Engineer: The surface this binder covers is a largely hydrophobic patch of helices and adjoining loops, edged with charged residues, on an ArsR/SmtB family transcription factor.

The target sequence is: MSRKLPEPSVDELDLTAILGALVDPARRTIMTVMYRGSEPFDCSASTWCANLGLTPPTVSHHFRTLREAGLTRTVVDGRTRNVRVRKEDVESRFPGLLDALLTHEHDMDTIARLARP

The starting design, a 64-residue minibinder, is: MTKLEQYLDALEFFKKVHKGFAKLSREKVPEKKAAPLIKEWERIMRKLIKKYFKEAIKEIIENQ

Analyst: The binder lays two helices across that patch. All structures and effects on binding here are computed, so they are presumably reasonable estimates, but none is a measurement.

Engineer: What is your verdict on I44S in the binder's second helix: a help, a hindrance, or neither?

Analyst: A large predicted help, and it becomes the current lead. Isoleucine touches target L15, T16 and L19. Serine gives up L19 but hydrogen bonds to the side chain and backbone of T16. Binder L48 also reaches target T16 and G20, and binder E40 pairs with target R93, although binder S25 loses its hydrogen bond to target P95. A small polar residue probably lets the helix settle closer.

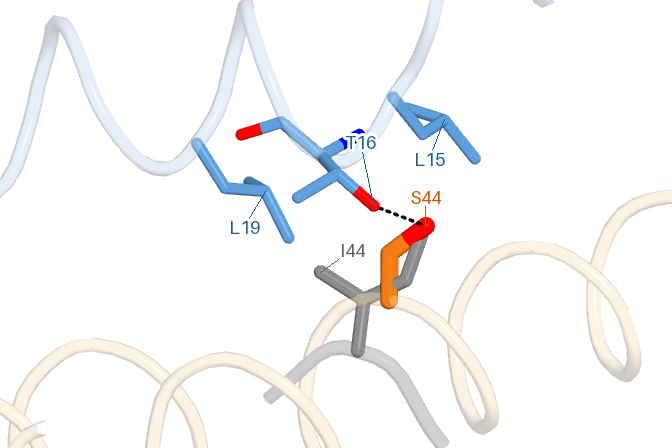
I44S beside target L15, T16 and L19, with the old side chain gray, the new one orange and target residues blue. In every panel, a dashed line is a polar contact in that particular model; the text counts only contacts that most of the models share.

Engineer: Should A10M, in the first helix, be avoided?

Analyst: No, it boosts predicted binding and is carried forward. Alanine has no steady contact with the target, whereas methionine reaches target V23. Its longer, flexible side chain presumably covers hydrophobic surface that alanine cannot.

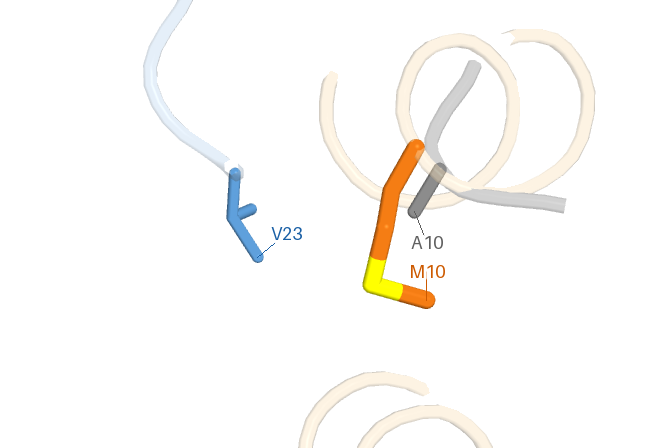
A10M beside target V23.

Engineer: How should the K28R variant rank against the current lead?

Analyst: Level with it in the predictions, so lysine stays. Both side chains lie against target P95 and G96 and form a salt bridge with target E91. Arginine adds another to target D99, and binder L37 gains contact with target F94, without evident benefit.

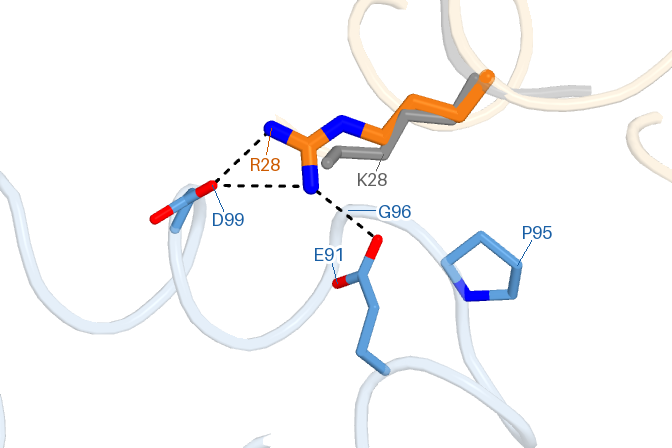
K28R with target E91, P95, G96 and D99.

Engineer: Is L48S a help, a hindrance, or neither?

Analyst: Neither, as modelled, and leucine is kept. It rests against target T16, L19 and G20, while serine only grazes T16 and L19. Binder S44 loses its hydrogen bond to the target backbone, and binder K28 gains a salt bridge with target D99. Either these changes offset each other or the leucine contributes little.

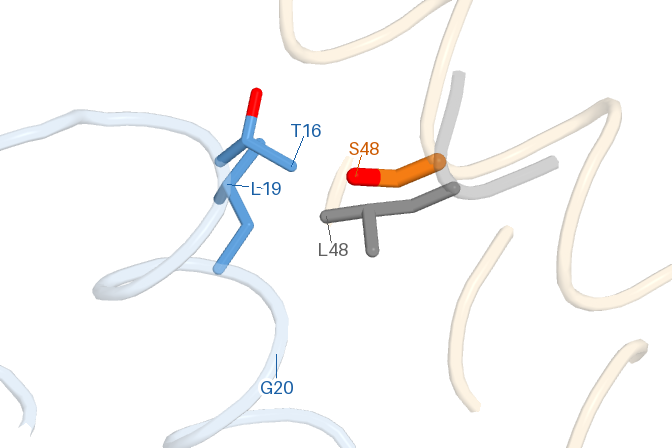
L48S with target T16, L19 and G20.

Engineer: Is F13V a mutation to avoid?

Analyst: Yes, predicted binding drops sharply. In the current lead, this first-helix phenylalanine sits against target L22, R28 and L101. With valine the binder cannot be placed reliably, so its contacts are unknown. Valine is probably too short to span those residues.

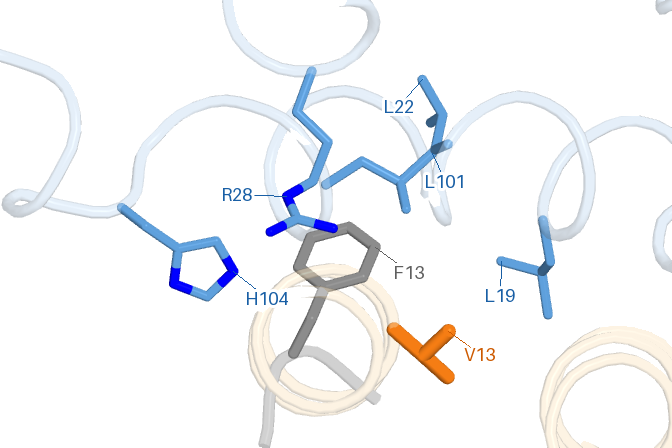
F13V laid onto the earlier design's pose, with target L19, L22, R28, L101 and H104.

Engineer: Where does S44M rank?

Analyst: Far below the current lead in predicted binding. Methionine still touches target L15 and T16, but the hydrogen bonds to T16 disappear. So do the salt bridge from binder E40 to target R93 and the contacts of binder L48 with target T16 and G20. This resembles the isoleucine arrangement, suggesting that a bulky nonpolar residue holds the helix away.

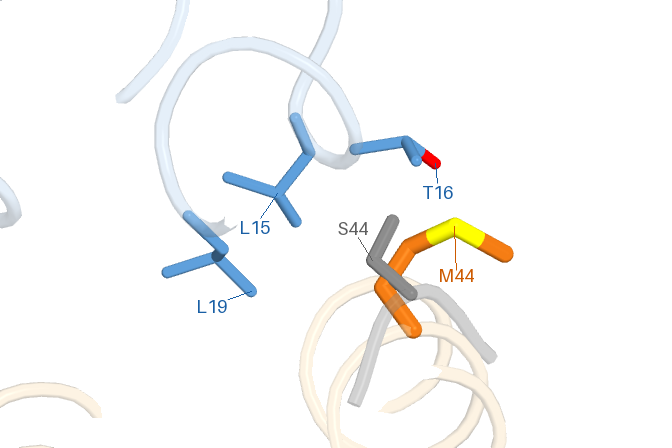
S44M with target L15, T16 and L19.

Engineer: What is your verdict on V17Y?

Analyst: A large predicted hindrance. Valine, on the first helix, nestles against target A100 and L101, and the tyrosine variant has no dependable placement on the target. My inference is that the site lacks room for a large ring.

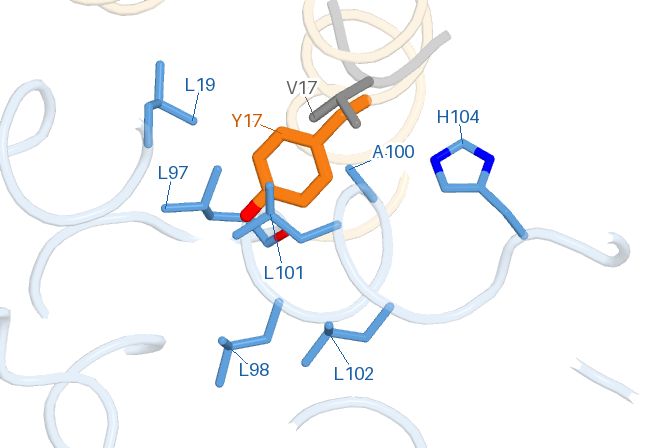
V17Y laid onto the earlier design's pose, with target residues including L97, A100, L101 and H104.

Engineer: Should F14S be avoided?

Analyst: Yes, modelled binding falls steeply. Phenylalanine contacts target L19. With serine the binder sits differently, and the new residue touches target A100 and hydrogen bonds to its backbone. The hydrophobic ring may be what keeps the first helix in its original position.

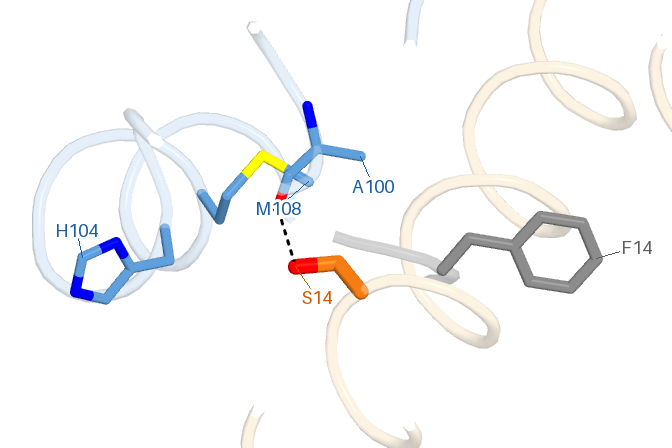
F14S with the old binder laid onto the new pose, near target A100, H104 and M108.

Engineer: How does M45Q compare with the current lead?

Analyst: It is predicted to be level, and is not kept. Methionine and glutamine both merely brush target L19, so this second-helix position seems peripheral enough to accept a polar residue. Added contacts from binder L37 to target F94 and binder W41 to target L101 make no clear difference.

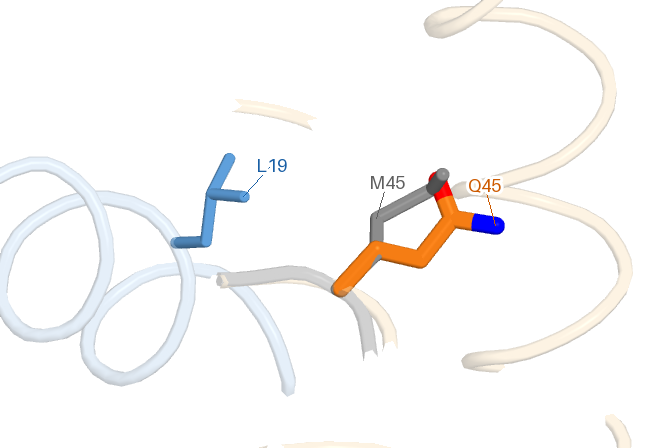
M45Q beside target L19.

Engineer: Does F14R help, hinder, or do neither?

Analyst: It hinders greatly, by the prediction. In place of the ring's contact with target L19, arginine touches target A100 and hydrogen bonds to the backbone of A100 and T103. The binder shifts, separating its D9, F13 and V17 from target R28, L101 and A100, respectively. As with serine, new hydrogen bonds apparently cannot replace the hydrophobic contact.

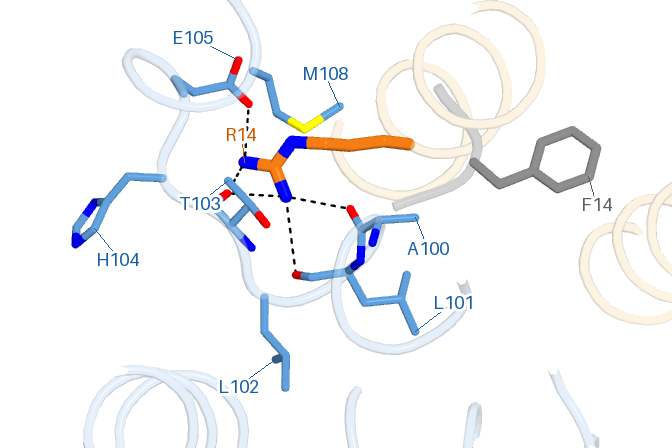
F14R with the old binder laid onto the new pose, near target residues including A100, L101 and T103.

Engineer: Should I steer clear of F13L?

Analyst: Yes, expected binding is far weaker. The variant has no trustworthy pose, so there is nothing to compare with phenylalanine's contacts to target L22, R28 and L101. Leucine is larger than valine and fares badly too, which suggests this site needs the reach or flat shape of the ring.

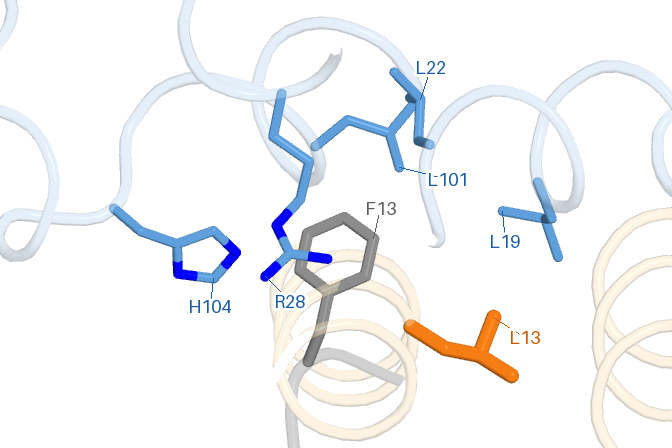
F13L laid onto the earlier design's pose, with target L19, L22, R28, L101 and H104.

Engineer: Where would you place S25V?

Analyst: Alongside the current lead in computed binding, so serine stays. Serine skims target P95 and G96, and valine skims only P95, so polarity probably matters little here. Binder F21, W41 and K47 gain contacts with target A100, L101 and T16, respectively, without changing the ranking.

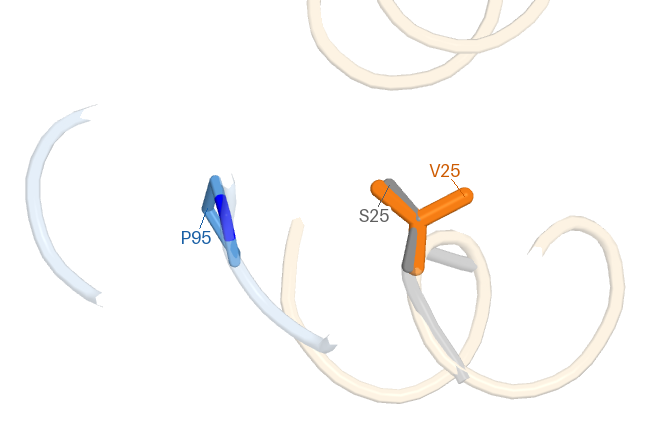
S25V beside target P95.

Engineer: Could you give me your verdict on W41F?

Analyst: A predicted help, and it joins I44S and A10M in the current lead. Tryptophan, on the second helix, meets target L19 and L97. Phenylalanine keeps both and adds target L15, while binder L37 moves from target P95 to F94. The smaller ring seems to fit more comfortably among these leucines.

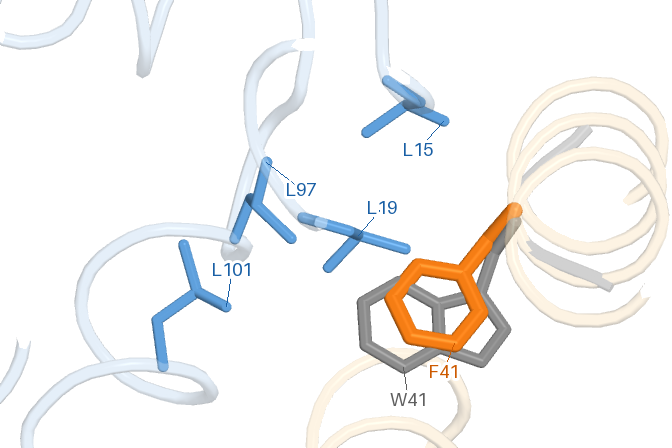
W41F with target L15, L19, L97 and L101.

Engineer: Should K16L be avoided?

Analyst: Not necessarily; it is predicted to be neutral, and lysine is retained. Either residue leans on target H104. That contact presumably uses the hydrocarbon part of the side chain and has little need of the charge.

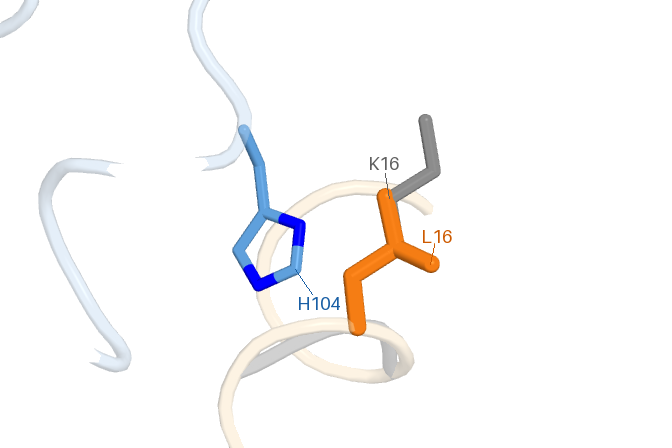
K16L beside target H104.

Engineer: How does V17Y rank now that the binder carries F41?

Analyst: Far below the current lead, according to the prediction. Where valine contacts target A100 and L101, tyrosine leaves A100, keeps L101 and extends to target H104, hydrogen bonding to its backbone. On the second helix, binder L37 loses target F94 and binder E40 loses target R93. The ring's bulk appears to disturb the wider interface.

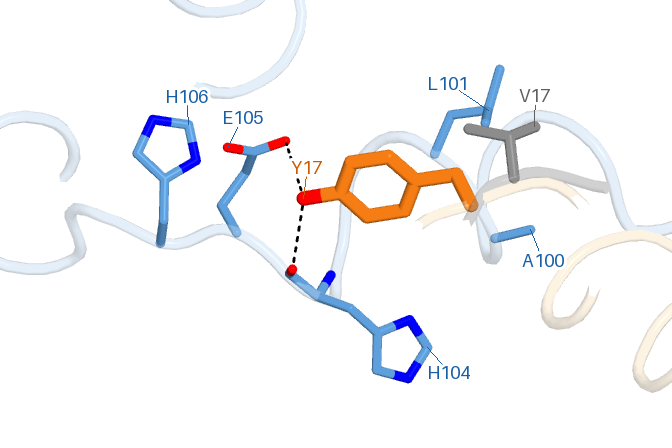
V17Y with target A100, L101, H104, E105 and H106.

Engineer: Is L48T a help, a hindrance, or neither?

Analyst: Neither, really, in predicted binding, so leucine remains. Its contacts with target T16, L19 and G20 give way to glancing ones with T16, L19 and V23. Together with the serine variant, this suggests that close packing at this position is dispensable.

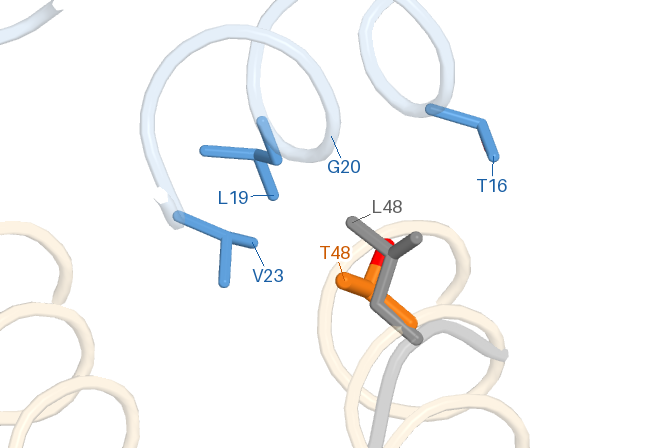
L48T with target T16, L19, G20 and V23.

Engineer: Is there reason to avoid D9S?

Analyst: Not particularly; it is neutral as modelled, and is not carried forward. Aspartate's salt bridge with target R28 becomes a hydrogen bond from serine, which may be an adequate substitute. Binder E40 also loses target R93 and comes near the like-charged target D14, and binder F41 loses target L15. Neither lost contact therefore looks essential.

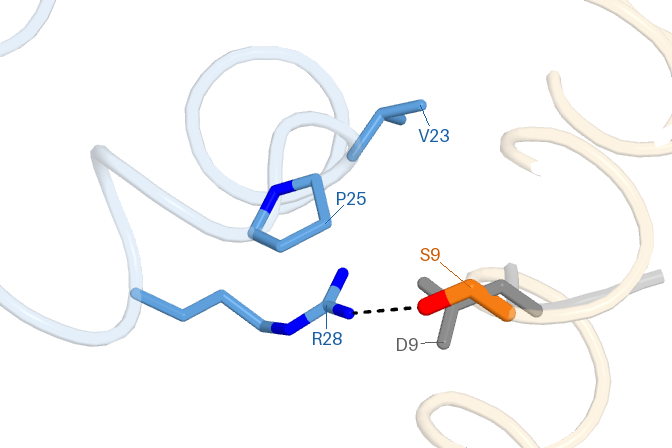
D9S with target V23, P25 and R28.

Engineer: How should F41L be ranked?

Analyst: Level with the current lead in the predictions, so phenylalanine stays. Leucine holds on to target L15 and L19 but not L97. Binder M45 now meets target L19, while binder V17 loses target A100. A hydrophobic residue smaller than tryptophan seems sufficient, aromatic or not.

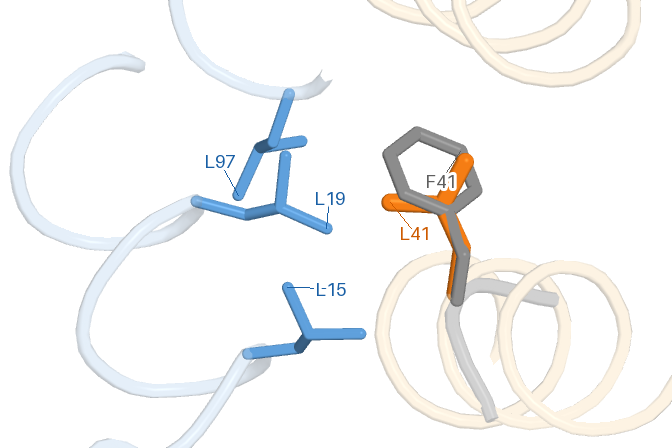
F41L with target L15, L19 and L97.

Engineer: What is the verdict on L24K?

Analyst: Neither help nor hindrance is predicted, and it is not adopted. Leucine, on the first helix, lies over target G96, D99 and A100, and lysine keeps G96 and D99. No salt bridge appears despite the nearby aspartate, so lysine probably serves mainly as another long side chain.

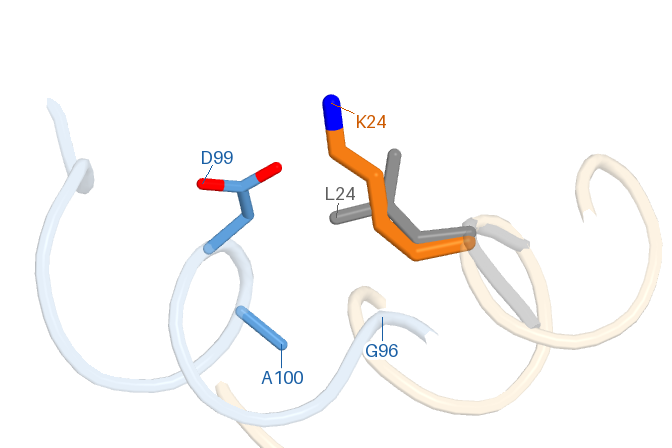
L24K with target G96, D99 and A100.

Engineer: Which design ranks best overall?

Analyst: The A10M/W41F/I44S variant, which ranks far above the start in predicted binding and has a confidently modelled interface.

Its sequence is: MTKLEQYLDMLEFFKKVHKGFAKLSREKVPEKKAAPLIKEFERSMRKLIKKYFKEAIKEIIENQ

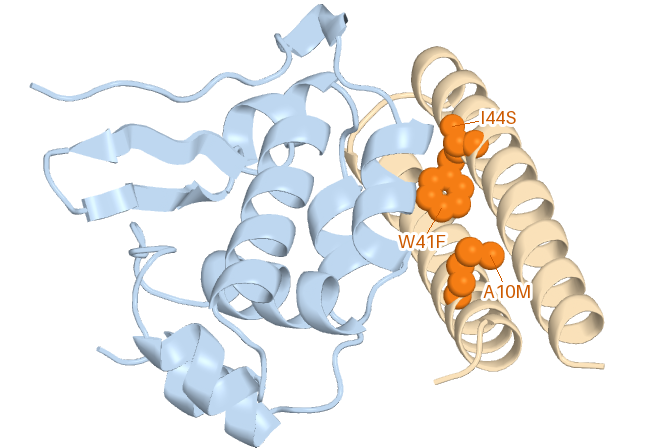
The whole final complex, with the target pale blue, the binder pale orange and the side chains of A10M/W41F/I44S as orange spheres.

Engineer: What does this target want from a binder?

Analyst: The predictions favor hydrophobic side chains of the appropriate size. On the binder's first helix, that means F13 against target L22, R28 and L101, F14 against target L19, a compact V17 against target A100 and L101, and M10 reaching target V23. On the second helix, they favor phenylalanine or leucine at 41, among the target's leucines, and a small hydrogen-bonding serine at 44, beside target T16.

Binder positions 9, 16, 24, 25, 28, 45 and 48 tolerate the mutations tried, taken one at a time, and an extra salt bridge at the rim brings no predicted gain. The choices to avoid, as modelled, are valine or leucine at 13, polar or charged residues at 14, a ring as large as tyrosine at 17, and bulky nonpolar residues at 44.